The target, a putative 3-methyladenine DNA glycosylase from Pseudomonas aeruginosa: MSRDPILSLPWPDARPLPDTFFDRDALLVARELLGKVIRHRQGNLWLAARIIETEAYYLEEKGSHASLGYTEKRKALFLDGGHIYMYYARGGDSLNFSAGGPGNAVLIKSGHPWLDRISDHAALERMQNLNPDSQGRPREIGRLCAGQTLLCKAMGLKVPEWDAQRFDPQRLFVDDVGERPSQVIQAARLGIPKGRDEHLPYRFVDAAFAAFCTRNPLRRGQVAGRDYHLLGHQDPHLQ

The starting design, a 63-residue minibinder: GKLEEEIEWAIAAIADTREKLADLKRRHAAGDPDVDEYDYEEEVNQALNTIDMLEEHLEMLRQ

Modelled complex:
Amino acid sequence: MSRDPILSLPWPDARPLPDTFFDRDALLVARELLGKVIRHRQGNLWLAARIIETEAYYLEEKGSHASLGYTEKRKALFLDGGHIYMYYARGGDSLNFSAGGPGNAVLIKSGHPWLDRISDHAALERMQNLNPDSQGRPREIGRLCAGQTLLCKAMGLKVPEWDAQRFDPQRLFVDDVGERPSQVIQAARLGIPKGRDEHLPYRFVDAAFAAFCTRNPLRRGQVAGRDYHLLGHQDPHLQ
Amino acid sequence: GKLEEEIEWAIAAIADTREKLADLKRRHAAGDPDVDEYDYEEEVNQALNTIDMLEEHLEMLRQ
Repeated sequence: MSRDPILSLPWPDARPLPDTFFDRDALLVARELLGKVIRHRQGNLWLAARIIETEAYYLEEKGSHASLGYTEKRKALFLDGGHIYMYYARGGDSLNFSAGGPGNAVLIKSGHPWLDRISDHAALERMQNLNPDSQGRPREIGRLCAGQTLLCKAMGLKVPEWDAQRFDPQRLFVDDVGERPSQVIQAARLGIPKGRDEHLPYRFVDAAFAAFCTRNPLRRGQVAGRDYHLLGHQDPHLQ
Repeated sequence: GKLEEEIEWAIAAIADTREKLADLKRRHAAGDPDVDEYDYEEEVNQALNTIDMLEEHLEMLRQ
């Protein structure tokens, strides 16, 4: 029987991240997802966004959806690592990937449009049409995928289709394109209610894209060592 | 007990999030320079999603 992985891939040099990548510690997954590219097929196009901002969530902390308890709407959080958890609410959809251990996950907080031979300007135009500004105009490139709900809209990702699903290399997957951040910013997560572990430093940002994240961690008034920490190529666990 | 404490927390958190959202909208409408136009839309979206999640949680707690 053939063992040629190229026959199962959407193109010969695609490198979908395997389930074993996700089925690890959530902090490790969150940091290592930076620089990977989400690919989503829309007709004959492959929409794509580089992951530039992630947040890790653990079952035992008070700031996670999983800490509120199991429901059918949250079932994906309690599956093995490598499942998609999407949440729909009035503000829009959000995209999470389950990590190792029940109730642990990584939120994809921001992306940045990715252009290459596979995901070209036609894909970018489609993304701009899916996520226009309030006046119906194309958003600036840096704003198109900046934020968890804007990312989902630009990538055409919807709860009914993808929640609780595994990745499918022919439709939706995370591609290892060989990019790695030269420097990572670690900071507290955004939007966590007071008293719910809001100080945990579980947010990771590719420093080269800080200005295009949900809230620039390097904005005026932020102090290294107080408000954020700079990490190199090393595993963030070892800090 | 712990159920009543969690219900009281959820009610307070919803109210706090609603007030923060209303304040954000007022400051944006007033042209407050501390409101980053780049972040505003997603901050509104996130506040709305937080309110919905907390209201679902509160409903579950009261069953």

The site is largely loops. Target Ala89, Gly91, Gly147, Gly191 and Pro193 offer backbone and small packing surfaces, amid basic residues such as Arg74, Arg90, Arg143 and Arg215. The binder engages mainly through its second helix. Below, mutated residues are the binder's and their contact partners are the target's. All structures and binding effects are computed, and only experiments could confirm them.

The first design puts tyrosine in place of Asp36, methionine in place of Asn49 and tyrosine in place of His57. Asp36, in the binder's loop, has no lasting partner; Asn49 hydrogen-bonds to the Gly91 and Gly92 backbone; His57 rests on Leu68. The predicted effect is neutral, so the starting design remains the baseline. Met49 lies against Tyr87, Ala89 and Gln148, perhaps repaying the lost bonds with packing.

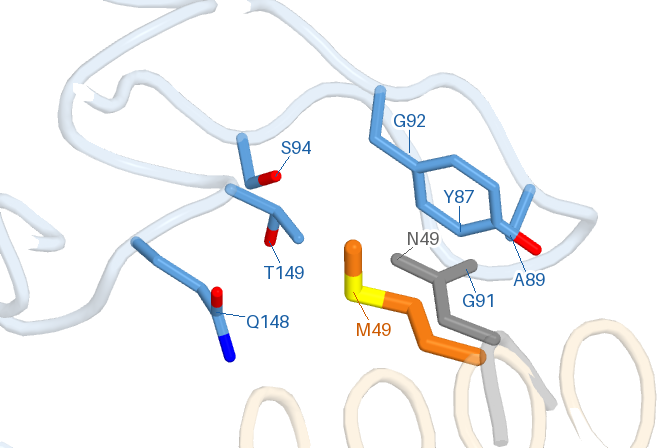
Methionine in place of Asn49 near target Tyr87, Ala89 and Gln148, with the old side chain gray, the new orange and target residues blue. The close-ups each come from a single predicted structure, whose polar contacts are dashed; a bond that most other predictions lack is treated as absent in the text.

Next come asparagine in place of Asp39, arginine in place of Leu48, and leucine in place of both Glu42 and Asn49. Asp39 touches Arg215, Leu48 touches Arg90 and Gly91, and Glu42 hydrogen-bonds to Gln148 and Thr149. The predicted effect is slightly negative. Asn39 disengages, Leu42 meets Thr214, and Arg48 sits against Arg90, where like charges may repel.

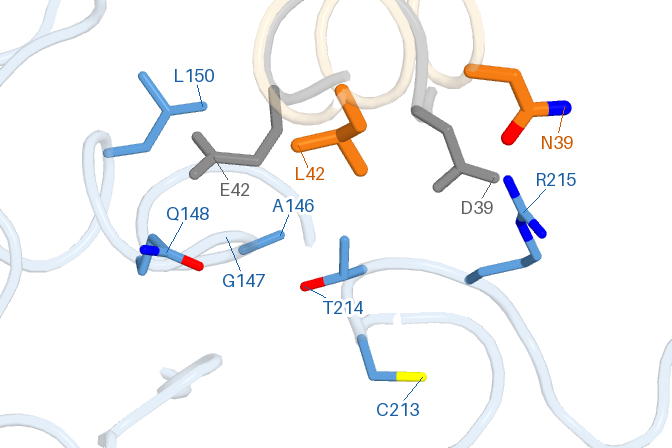
Leucine in place of Glu42 and asparagine in place of Asp39, near target Thr214 and Arg215.

Now take tryptophan in place of Thr17, tyrosine in place of Asp36, methionine in place of Asn49 and valine in place of Thr50. Thr17, on the first helix, has no lasting partner, and Thr50 grazes Gly191. The design is predicted to boost binding and becomes the baseline. Trp17 and Val50 both cover Gly191 and Pro193. This nonpolar packing probably matters most, since the other two mutations also appeared in a neutral design.

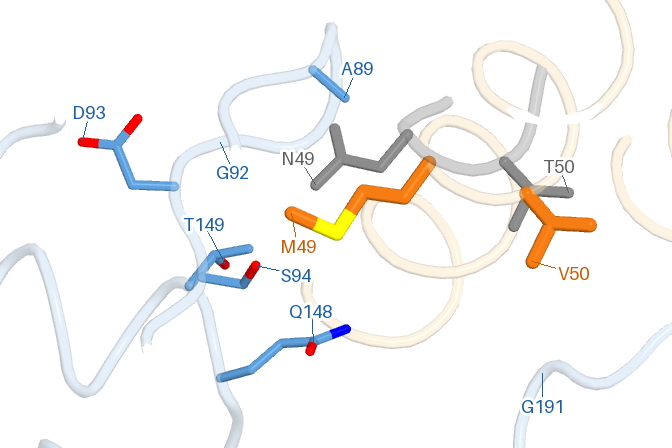
Methionine in place of Asn49 and valine in place of Thr50, near target Ala89, Gln148 and Gly191.

Aspartate in place of Tyr38 comes with asparagine in place of Met49 and isoleucine in place of Val50. Tyr38 leans on Arg143, while Met49 spans the Ala89 loop and Gln148. Predicted binding is about unchanged, and the baseline stays. Asn49 recovers its backbone bonds and Ile50 keeps Gly191, suggesting that methionine is dispensable.

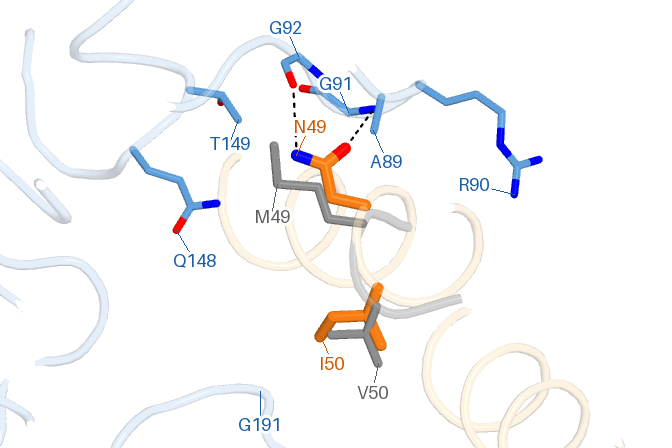
Asparagine in place of Met49 and isoleucine in place of Val50, near target Gly91, Gly92 and Gly191.

Consider serine in place of Gln46, glutamine in place of Leu48 and leucine in place of His57. In the baseline, Gln46 hydrogen-bonds to Lys109 and touches Leu190 and Gly191; His57 bonds to Arg196. The predicted effect is strongly negative. Ser46 only brushes Gln148, and Leu57 shifts to Ala66 and Ser67. Losing both hydrogen bonds is a plausible cause.

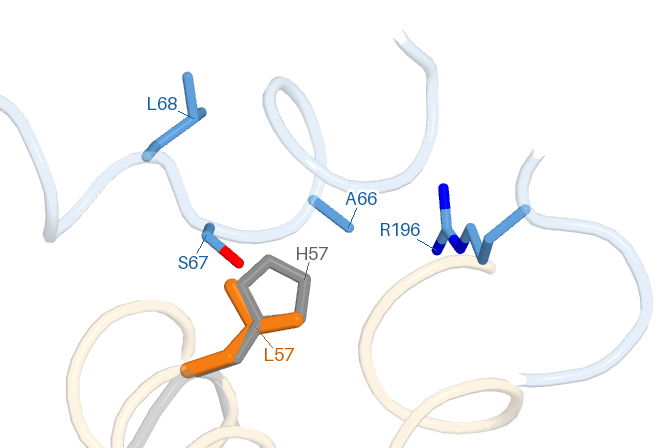
Leucine in place of His57, near target Ala66, Ser67, Leu68 and Arg196.

Another design has leucine in place of Asn45 and glutamine in place of both Leu48 and Glu55. Asn45 hydrogen-bonds to Gly91 and Thr149, while Leu48 and Glu55 hold Arg90 by packing and a salt bridge, respectively. This is predicted to diminish binding greatly. Leu45 cannot form those bonds and both glutamines hardly reach Arg90, which likely loosens the grip on this target loop.

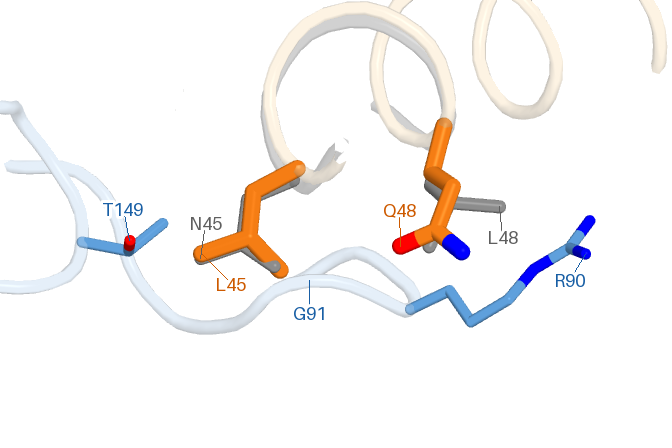
Leucine in place of Asn45 and glutamine in place of Leu48, near target Arg90, Gly91 and Thr149.

Tyrosine in place of both Trp17 and Ile51 joins leucine in place of Asp39 and glutamine in place of Asp52. Asp39 and Ile51 make only glancing contacts, whereas Asp52 forms a salt bridge with Arg90. The predicted effect is negative. Tyr17 keeps Pro193 but loses Gly191, and Gln52 gives up the bridge. New packing by Leu39 and Tyr51 apparently fails to compensate.

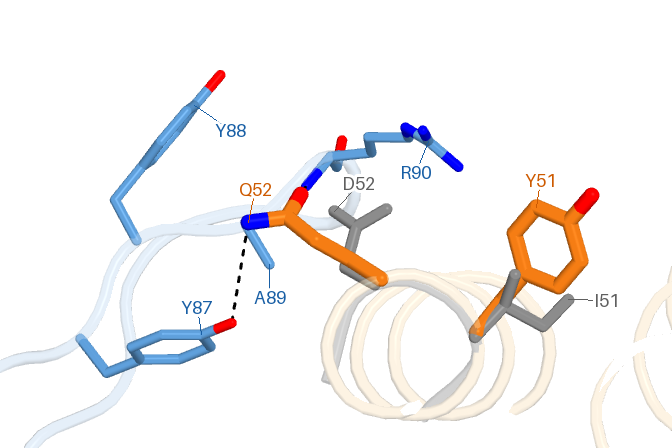
Glutamine in place of Asp52 and tyrosine in place of Ile51, near target Tyr87 and Arg90.

Next is glutamate in place of both Asn45 and Gln46, with lysine in place of Met60. The amides bond to Thr149 and Lys109, respectively, and Met60 touches Thr71. The design is predicted to diminish binding sharply. No reliable bound arrangement emerges, so contacts cannot explain the result.

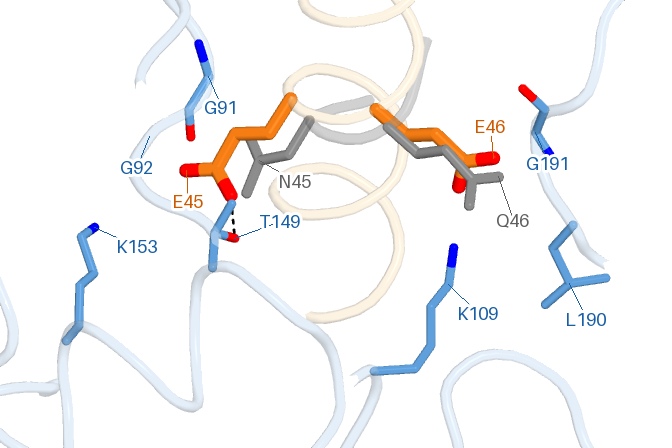
Glutamate in place of Asn45 and Gln46, with target Gly91, Lys109 and Thr149.

Take threonine in place of Trp17, isoleucine in place of Lys25, and glutamate in place of both Gln46 and Met60. Trp17 covers Gly191 and Pro193, while Lys25 has no stable partner. The predicted effect is negative. Glu46 pairs with Lys109, but Thr17, Ile25 and Glu60 hold nothing steadily, so lost packing may outweigh the new salt bridge.

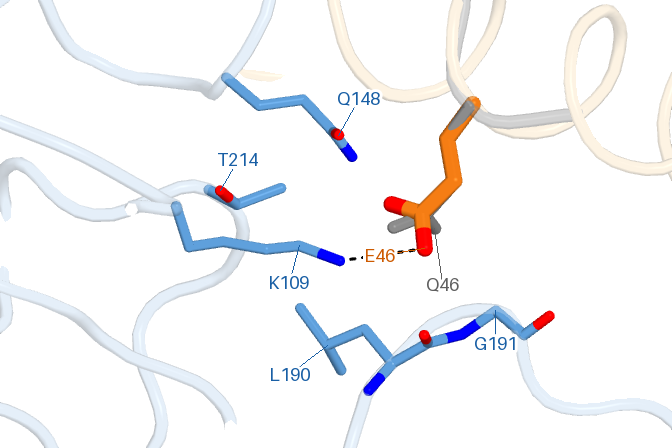
Glutamate in place of Gln46, near target Lys109, Leu190 and Gly191.

A related design keeps Lys25 but repeats threonine in place of Trp17 and glutamate in place of Gln46 and Met60, partners of Pro193, Lys109 and Thr71. It too is predicted to diminish binding, so the loss does not require Ile25. Glu46 bridges to Lys109 and Glu60 to Arg74, yet these seemingly cannot replace the tryptophan and glutamine contacts.

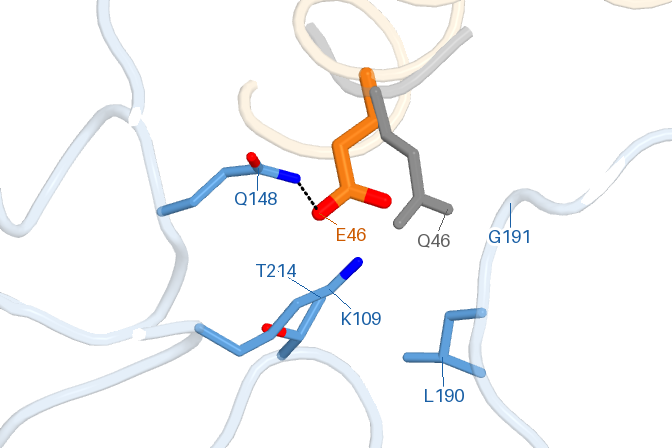
Glutamate in place of Gln46, near target Lys109 and Gln148.

Now comes glutamate in place of both Tyr38 and Met60, with glutamine in place of Arg62. Tyr38 touches Arg143, Met60 touches Thr71, and Arg62 has no regular contact. The predicted effect is positive, and all three mutations enter the baseline. Glu38 stays against Arg143 and Glu60 pairs with Arg74. A more negative binder probably suits this basic site, and the preceding two losses more likely trace to position 17 or 46.

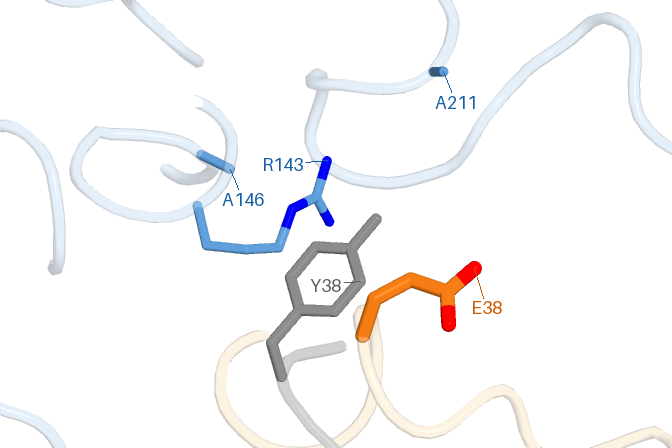
Glutamate in place of Tyr38, near target Arg143 and Ala146.

Glutamate in place of Asp39 accompanies leucine in place of Glu42 and tyrosine in place of Asp52. Here Asp39 pairs with Arg219, Glu42 hydrogen-bonds to Thr149 and Leu150, and Asp52 pairs with Arg90. The design is predicted to boost binding slightly and becomes the baseline. Glu39 keeps Arg219 and adds Arg215 and Asn216; Leu42 nestles among Ala146, Gly147, Leu150 and Thr214; Tyr52 covers Tyr87, Ala89 and Arg90. Broader packing may just outweigh the polar bonds surrendered.

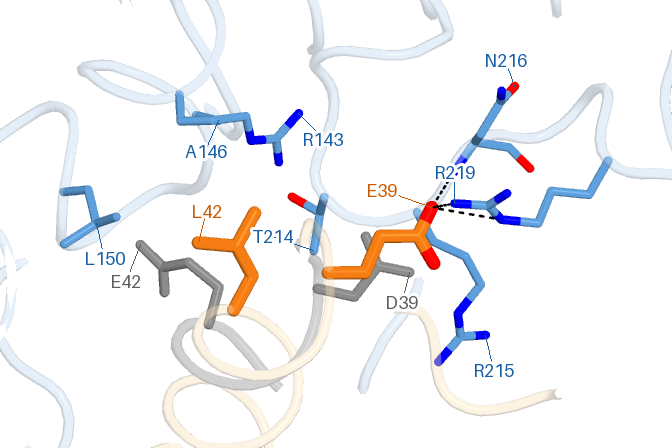
Leucine in place of Glu42 and glutamate in place of Asp39, near target Leu150, Thr214 and Arg219.

Consider aspartate in place of both Glu38 and Glu39, with glutamate in place of Asn45. Both old glutamates pair with Arg219, and Asn45 bonds to Thr149. The predicted effect is negative. Glu45 retains that bond, but the aspartates contact only Arg143. Their shorter reach may be responsible, though the new charge at 45 could contribute.

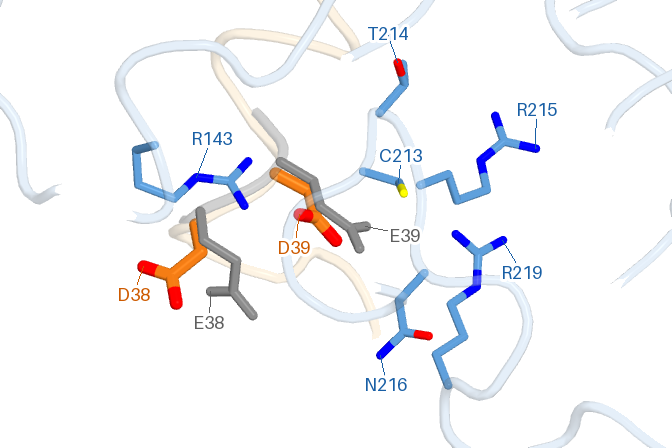
Aspartate in place of Glu38 and Glu39, near target Arg143 and Arg219.

Another design puts tryptophan in place of Glu39, leucine in place of Tyr52 and serine in place of Leu54, whose partners include Arg219, Tyr87 and Pro193, respectively. It is predicted to diminish binding greatly. The binder cannot be placed with confidence, leaving the cause unresolved.

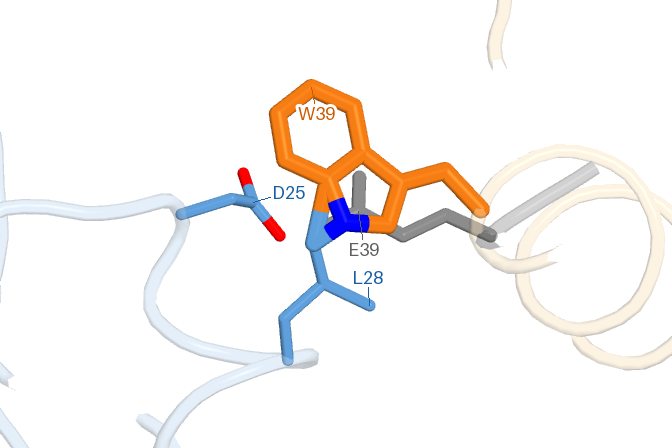
Tryptophan in place of Glu39, with the old binder overlaid on the new pose and target Asp25 and Leu28 drawn.

The best design overall, with predicted binding far above the start, carries Trp17, Tyr36, Glu38, Glu39, Leu42, Met49, Val50, Tyr52, Glu60 and Gln62: GKLEEEIEWAIAAIADWREKLADLKRRHAAGDPDVYEEEYELEVNQALMVIYMLEEHLEELQQ

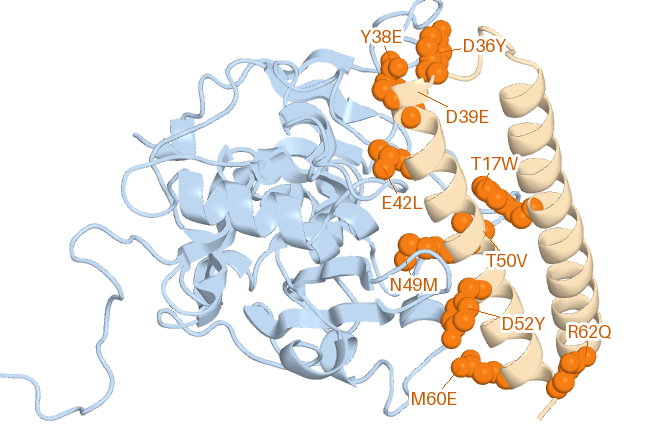
The final complex, with the target pale blue, the binder pale orange and side chains that differ from the start as orange spheres.

Because mutations came in groups, preferences at single positions are inferences. The predictions favor a nonpolar core of contacts: binder Trp17, Val50 and Leu54 over target Gly191 and Pro193, with binder Leu48 against target Arg90. Leucine at 42 and tyrosine at 52 fit as well, and 49 accepts methionine or asparagine. Among these, neutral amides are favored at 45 and 46, hydrogen-bonding to target Thr149 and Lys109. Around them the predictions favor glutamates at 38, 39, 55 and 60, facing target Arg219, Arg90 and Arg74. They argue against shrinking binder residues 17 or 46, making 45 or 46 acidic, shortening both acids at 38 and 39, and stripping away the contacts around target Arg90.